# Fitting a helical minibinder to the sheet of an Ohr peroxiredoxin

This site asks a binder to cover exposed beta strands where isoleucine, leucine and tyrosine sit among charged and polar side chains, with acidic loops alongside. Burying the nonpolar groups risks stripping water from the charges next to them. The target is an Ohr subfamily peroxiredoxin from Flavobacteriaceae, and the binder is a helical miniprotein of 92 residues.

Target sequence: MKTIFETFATNEGGRAGHVVSDNGAIDLDIRMPNAKGEQEAGTTNPEQLFAAAYASCYAGAVQAVAGQQGHKDLGDFIVKSTVSLNKDEDGFFIEVILDTYLPTLSKEQGEEVVNLAHEMCPYSKATRDNITVHLNLLMDE

Starting binder: MSRRERRRARRRDIRFARALARHMLEMADEMGAATVRVDVRTLRYLAERAGLGPEEARIIDQIMENADELPASRERLKALLREFIRRLSRLL

Structure prediction before any mutation:
Amino acid sequence: MKTIFETFATNEGGRAGHVVSDNGAIDLDIRMPNAKGEQEAGTTNPEQLFAAAYASCYAGAVQAVAGQQGHKDLGDFIVKSTVSLNKDEDGFFIEVILDTYLPTLSKEQGEEVVNLAHEMCPYSKATRDNITVHLNLLMDE
Amino acid sequence: MSRRERRRARRRDIRFARALARHMLEMADEMGAATVRVDVRTLRYLAERAGLGPEEARIIDQIMENADELPASRERLKALLREFIRRLSRLL
């Protein structure tokens, strides 16, 4: 095992508090969305932070897998991560949708990249066999 | 940011919005109101960032209102998505 790097973030005040990362790049008020799910401008929440992290991590895996498959130019590819906060009789849990836009690939190429990226991505490994993660391929026609 | 870079970013946003709308259309028989609302927020964000006009904004608002009436409004959802896709295609 080899540690590549370590980082941290600190929360004060919980879901009505504030979060700061070790280098200050994250420095945000935490607020709950309103009853319609709308987030106050300039604030974030834990599910939004998870969505941002997962989108970024998965996008890196998409690039790496695409490179391994010989796809040299992904153009303006995009990963959109959607995180829902849900409740059932056992309590709160999250689900994730990963929408990946791969405009330079064929459907078959894009599907392979999306699936292999989900095998490689550390966040996908962390969530596997625990929460539902839906994978979608978005394409130009 | 240069003028060329702004145009490329705008076209990227329009292409992504269209791809998302096509996905929504493909999944329209299976999507619930909550999923439609999330995707419509993405369409609105992209439309605003790309500087799209009031016609695109109107269709996006109609899709959002339509989500509250699912599943009964599913054929109207599809029609609105098709129109949105057609309008975005003309901008590209």

Every structure here is predicted, and every effect is computed from the modelled interface rather than measured.

At the outset, binder helix 1 lays F16, A19, L20 and H23 across a patch that includes target I78, Y101, N136 and L138, while its arginines pair with target D76, D140 and E141. From helix 2, V38 meets target T82, and D39 and T42 meet target K80. Each round alters the parent sequence, the best binder so far, and substitutions carry forward only when they improve on it.

## Round 1: A57->S

The A57->S substitution leaves predicted affinity about the same. This helix 3 position makes no lasting contact with the target as alanine or serine, so the added hydroxyl has no evident partner there.

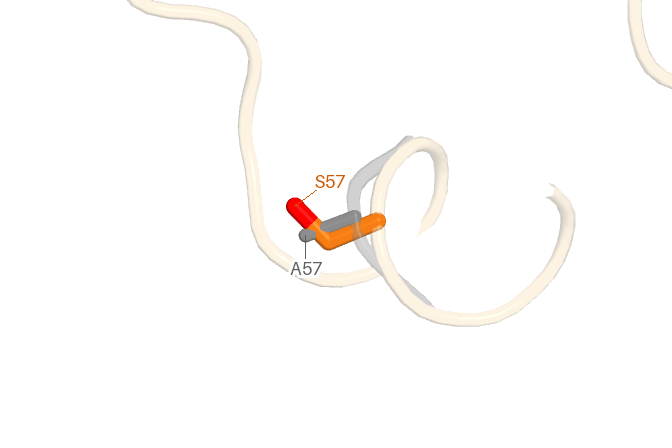
A57->S, with the old side chain gray and the new one orange; target residues, blue in other close-ups, are too distant to draw. Here and below, any dashes link polar atoms that lie close in one sampled model; the description keeps to bonds found in a majority of the models.

## Round 2: R41->W

Set against the parent sequence, R41->W is predicted to bind worse. Binder R41, on helix 2, has no persistent target contact to lose, and the tryptophan variant cannot be placed reliably, so the contacts leave this unexplained.

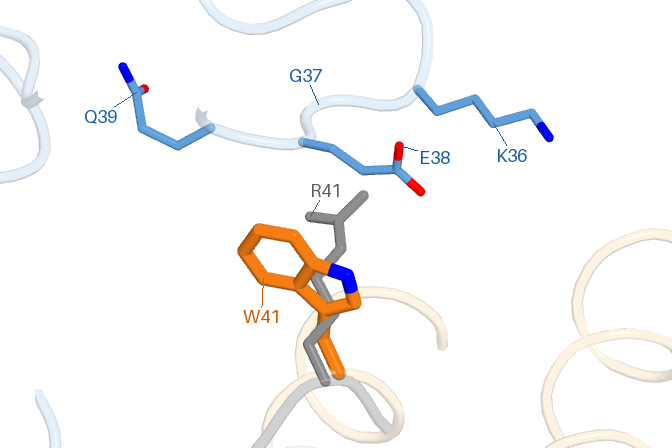
R41->W, with target K36, G37, E38 and Q39.

## Round 3: M31->R/T35->I

In the model, M31->R/T35->I seems to bind more strongly, and it becomes the parent sequence. Neither old residue engages the target steadily. Now I35 on helix 2 rests against target I97, and R31 in the loop grazes target I97 and N136. Some packing disappears elsewhere, including binder F16 on target L138 and binder V38 on target T82. Pairing isoleucines plausibly extends the nonpolar interface, but either substitution could be responsible.

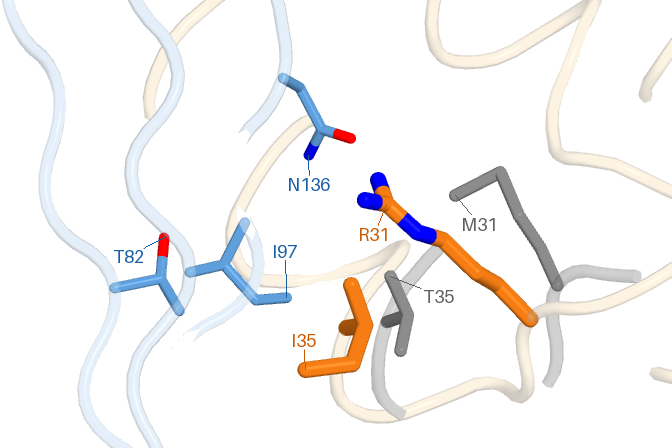
M31->R/T35->I, with target T82, I97 and N136.

## Round 4: R8->K/R15->F

As a result of R8->K/R15->F, predicted affinity decreases. On helix 1, the salt bridge from R8 to target D76 fades to a glancing contact with the shorter lysine. R15 only skims target Y101 and D140, whereas F15 lies against D140. A phenyl ring is a poor companion for a carboxylate, so both changes may cost something, despite new salt bridges from binder R18 and R22 to that aspartate.

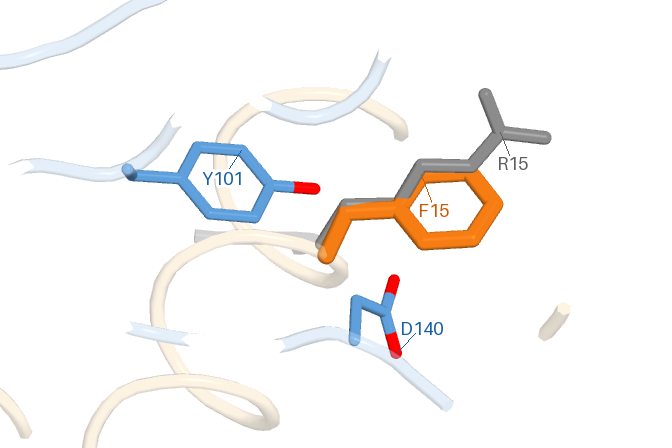
R15->F, with target Y101 and D140.

## Round 5: R15->I/L20->M

R15->I/L20->M yields what is expected to be a looser binder. I15 settles against target Y101, which the arginine only brushes. Further along helix 1, M20 keeps the leucine's contact with target L138 but trades target K80 for D99. Neighboring residues gain contacts too, so the loss has no clear structural explanation.

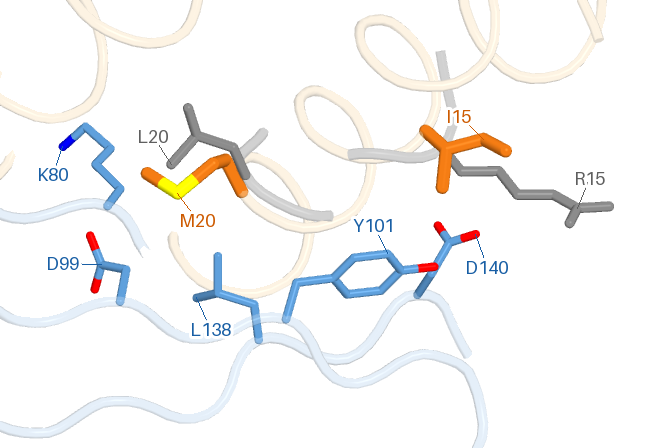
R15->I/L20->M, with target K80, D99, Y101, L138 and D140.

## Round 6: R18->H

For R18->H, the prediction is parity, and the parent sequence stays. A faint contact with target D140 gives way to an equally faint one with target E141. In this background, neither side chain appears to contribute much from this edge of helix 1.

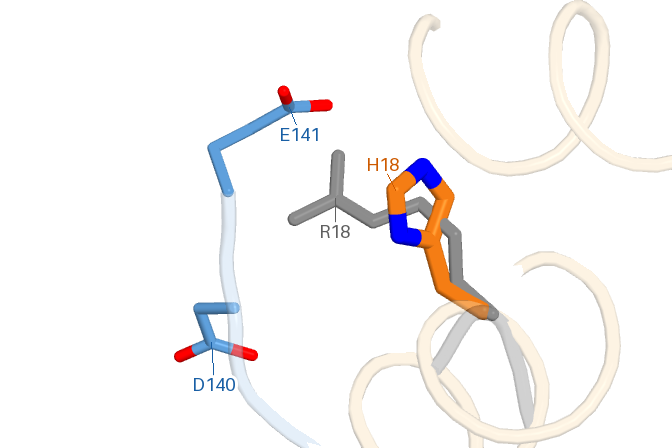
R18->H, with target D140 and E141.

## Round 7: L20->Q/R22->D

The L20->Q/R22->D pair severely compromises predicted affinity, leaving no trustworthy pose. In the parent sequence, L20 lies against target K80 and L138, and R22 hydrogen-bonds to the backbone of target D140. Glutamine would make a packed position polar, and aspartate would face an acidic tail. Either could do the damage.

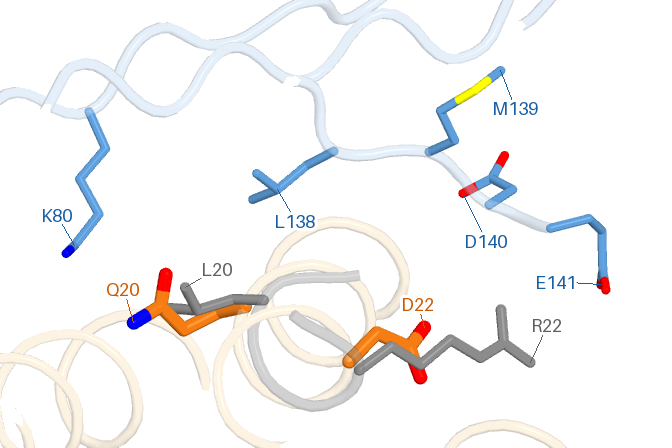
L20->Q/R22->D laid onto the earlier design's pose, with target K80, L138, M139, D140 and E141.

## Round 8: D39->T/T42->R

Compared with the parent sequence, D39->T/T42->R is computed to bind far worse. Both original residues engage target K80, D39 through a salt bridge and T42 through packing. The variant's placement is uncertain, but removing the lysine's counter-charge while adding a cation beside it is probably repulsive.

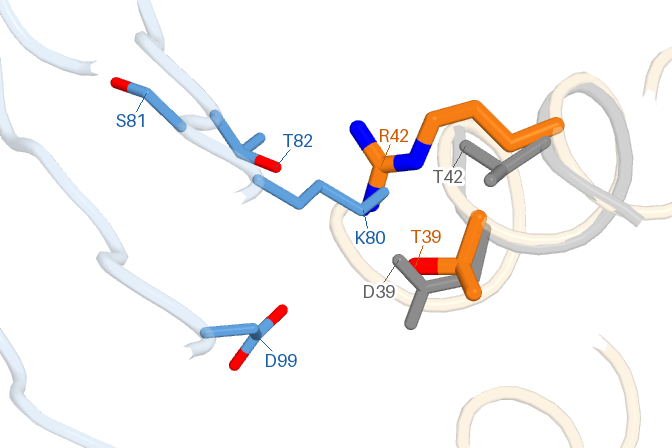
D39->T/T42->R laid onto the earlier design's pose, with target K80, S81, T82 and D99.

## Round 9: L20->V/R31->L/D39->Y

The modelled L20->V/R31->L/D39->Y variant seems to bind about as strongly as the parent sequence, and is not kept. V20 retains target L138 but loses target K80, and L31 gives up the arginine's light contacts. Y39 exchanges the salt bridge to target K80 for hydrogen bonds to target D99 and N136, also removing an acid from beside D99. Binder H23 loses its hydrogen bond and I35 its packing, so gains and losses may cancel.

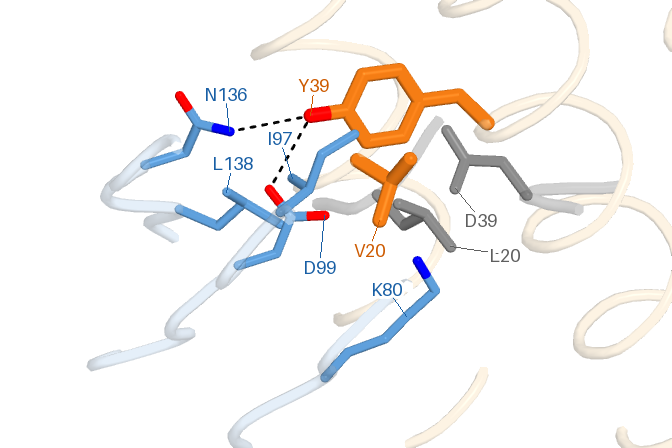
L20->V/D39->Y, with target K80, I97, D99, N136 and L138.

## Round 10: R31->D

With R31->D, computed affinity falls. The arginine just reaches target I97 and N136 from the binder's loop, while aspartate finds no regular partner. Shorter reach may matter, as may the charge reversal against a generally acidic site.

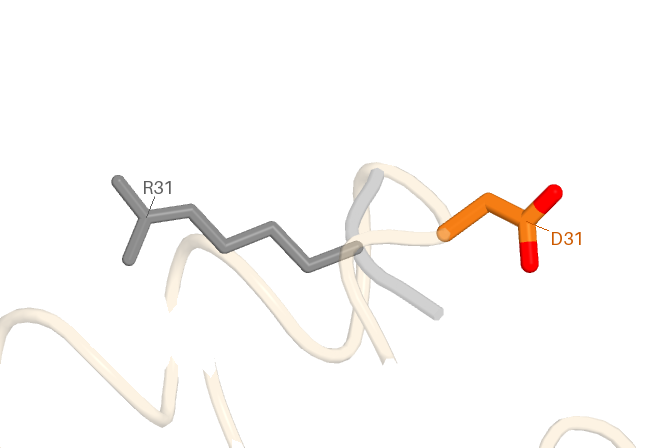
R31->D, with the old binder laid onto the new pose and no target residue near enough to draw.

## Round 11: R15->L/A19->Y

R15->L/A19->Y gives a far looser binder in the prediction, with no dependable pose. In the parent sequence, the methyl group of A19 sits directly on target Y101, suggesting little room for a tyrosine ring. Crowding is a reasonable guess, although leucine also removes the charge of binder R15 near target D140.

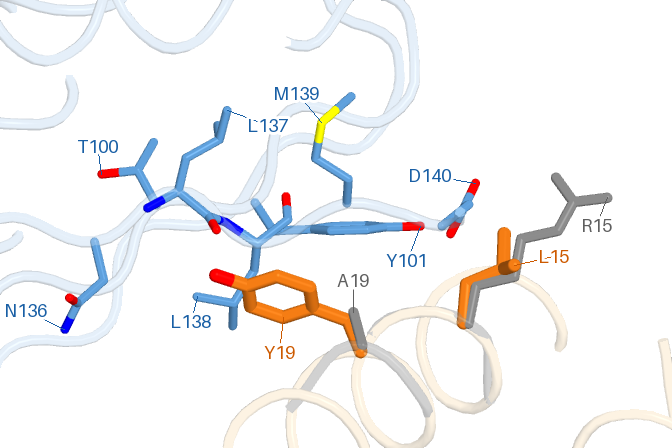
R15->L/A19->Y laid onto the earlier design's pose, with target residues including Y101, N136, L138 and D140.

## Round 12: R8->A/A19->S/L20->I

R8->A/A19->S/L20->I brings a predicted loss of affinity. A8 cannot make the arginine's salt bridge to target D76. S19 still sits on target Y101, but I20 only brushes target L138, where leucine packs against both it and target K80. The missing charge pair and the altered branching are both plausible causes.

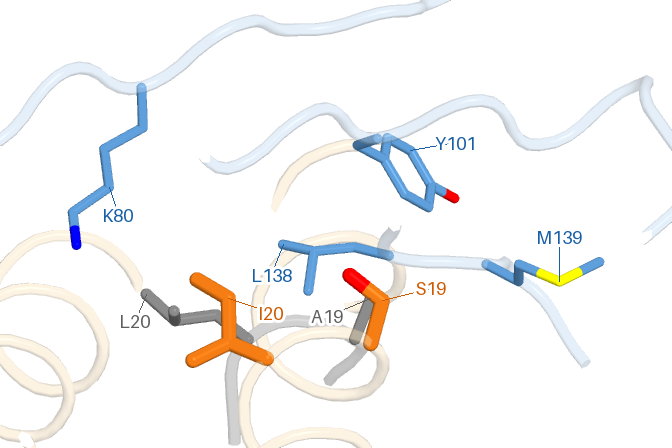
A19->S/L20->I, with target K80, Y101, L138 and M139.

## Round 13: R15->A/L20->R

The R15->A/L20->R pair sharply reduces modelled affinity. A15, like the arginine, only skims target Y101 and D140. R20 stays against target L138 and forms a salt bridge with target D99, but binder D39 loses its own salt bridge, H23 its hydrogen bond and I35 its packing. Accommodating a long, charged side chain here may unsettle the surrounding interface.

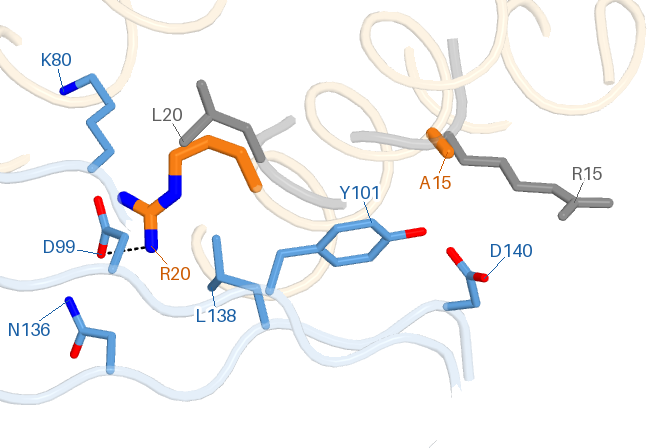
R15->A/L20->R, with target K80, D99, Y101, N136, L138 and D140.

## Round 14: T42->M

Judged against the parent sequence, T42->M is predicted to bind better and is carried forward. Both side chains lie against target K80, but flexible methionine probably follows the lysine's hydrocarbon stem better than short, branched threonine. Helix 1 contacts also shift: R18 gains a salt bridge to target D140, F16 replaces L20 on target L138, and H23 loses its hydrogen bond to target N136. The benefit may therefore be partly indirect.

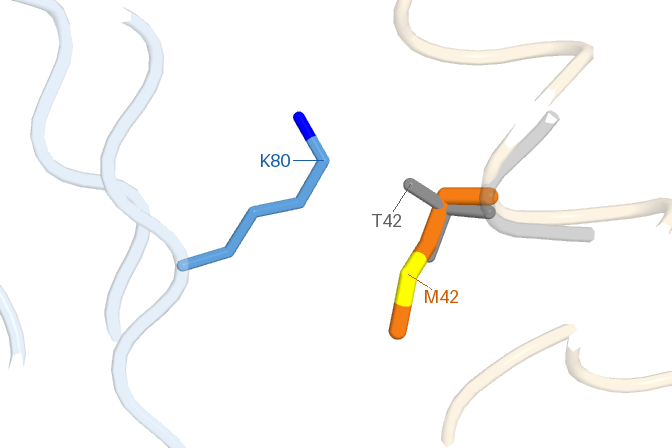
T42->M, with target K80.

## Round 15: A34->F/M42->T/R44->K

By the prediction, A34->F/M42->T/R44->K appears to bind less strongly than the parent sequence. On helix 2, F34 gains a contact with target S84, while position 44 engages the target with neither side chain. T42 still meets target K80, but binder R18 and R22 lose their salt bridges to target D140. Given round 14, removing the methionine is the likeliest cause.

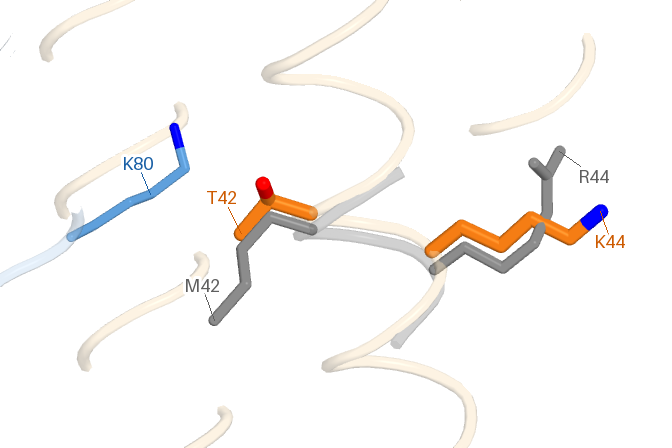
M42->T/R44->K, with target K80.

## Round 16: F16->Y/A17->G/R22->A

As a result of F16->Y/A17->G/R22->A, predicted affinity increases, and all three enter the parent sequence. Y16 keeps the ring against target I78 and Y101, while target L138 returns to binder L20. Position 17 stays out of contact. A22 still rests on target E141 but forfeits the arginine's salt bridge to target D140. A hydroxyl might suit this partly polar surface, but the contacts neither explain the gain nor single out a substitution.

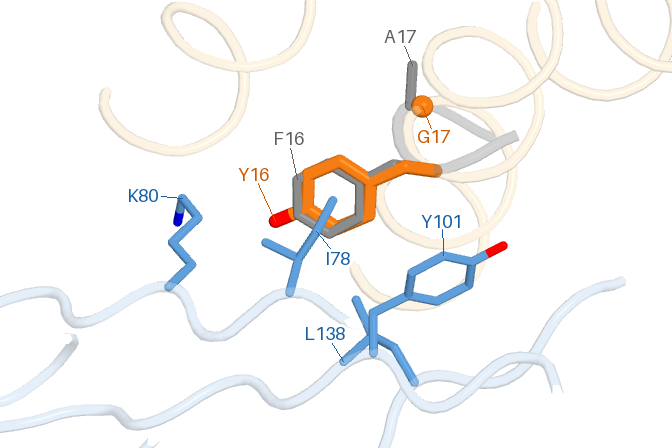
F16->Y/A17->G, with target I78, K80, Y101 and L138.

## Round 17: R31->H

Applied to this parent sequence, R31->H yields a weaker predicted binder. The arginine grazes target I97, D99 and N136, and histidine holds none of them. As with aspartate, this suggests that length and positive charge help here. The tolerated leucine of round 9 comes with other substitutions that may compensate.

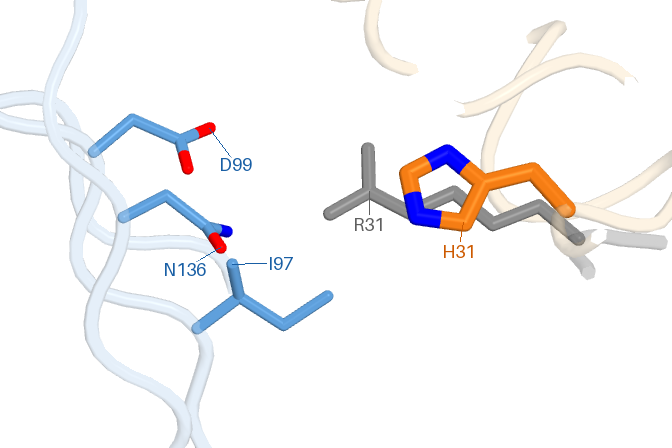
R31->H, with target I97, D99 and N136.

## Round 18: V38->D

For V38->D, the computed loss of affinity is large. Valine on helix 2 sits against target T82, whereas aspartate makes only marginal contact with target T82 and K80 and forms no salt bridge. It probably sacrifices nonpolar packing and leaves a carboxylate partly shielded from water.

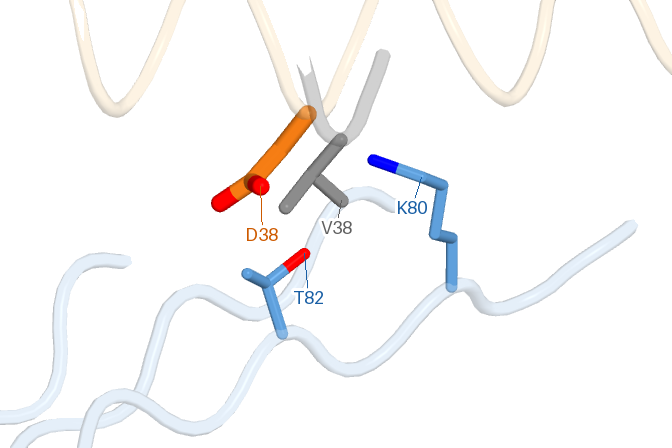
V38->D, with target K80 and T82.

## Round 19: A33->P/M42->T

The A33->P/M42->T pair lowers predicted affinity. Position 33, early in helix 2, has no steady target contact either way. T42 hydrogen-bonds to target K80 in place of the methionine's packing, and binder R12 loses its salt bridge to target D76. This again fits a preference for methionine, though proline could also affect the helix.

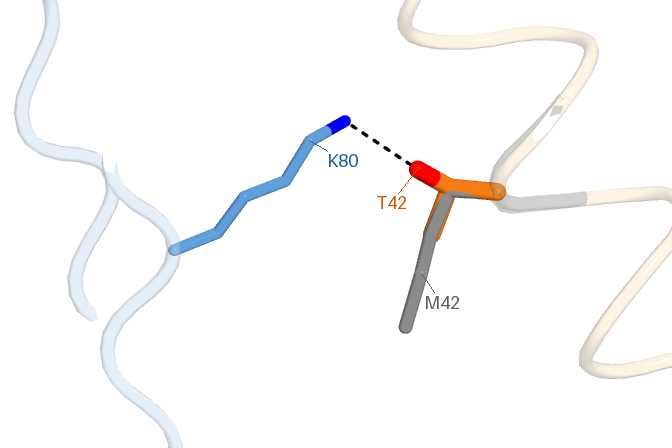
M42->T, with target K80.

## The resulting design

The best design is the round 16 variant, which carries F16->Y/A17->G/R22->A/M31->R/T35->I/T42->M. It is predicted to bind far better than the starting binder, and its interface is modelled with confidence.

Final binder: MSRRERRRARRRDIRYGRALAAHMLEMADERGAAIVRVDVRMLRYLAERAGLGPEEARIIDQIMENADELPASRERLKALLREFIRRLSRLL

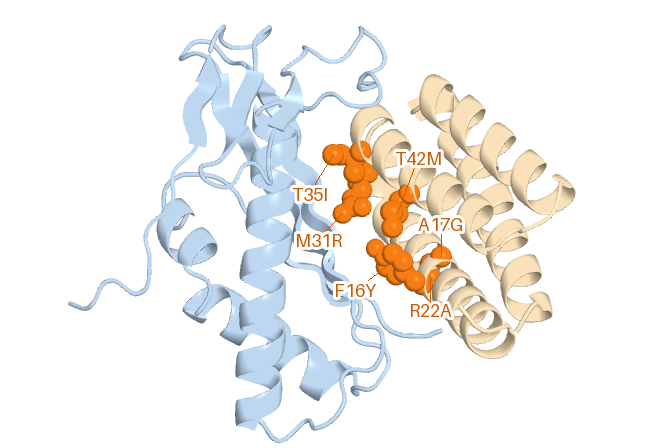
The whole final complex, with the target pale blue, the binder pale orange and the side chains that differ from the start as orange spheres.

## What this target wants

The predictions favor a mostly nonpolar center with charges around it. On binder helix 1, that means an aromatic ring at 16 against target I78 and Y101, a small alanine at 19 against Y101, leucine at 20 on target L138, and H23 beside target N136 and L138. Arginines at binder 12, 15 and 18 pair with target D76 and D140, although histidine is tolerated at 18 in an earlier background. Most of this evidence comes from combined substitutions, and binder R12 and H23 are never varied.

On helix 2, the models favor hydrophobic side chains: I35 on target I97, V38 on target T82 and M42 along target K80, the last two supported by single substitutions. Binder D39 pairs with that lysine, though tyrosine is tolerated in one combination. In the binder's loop, arginine at 31 fares better than aspartate or histidine despite its light contacts.

The predictions argue against an acid at binder 38 and tryptophan at 41. They also disfavor combinations that replace binder R8 or R15, put bulk at 19, make 20 polar or charged, or place an acid at 22 or arginine at 42. An added contact does not by itself raise predicted affinity, so each one needs weighing against what it displaces.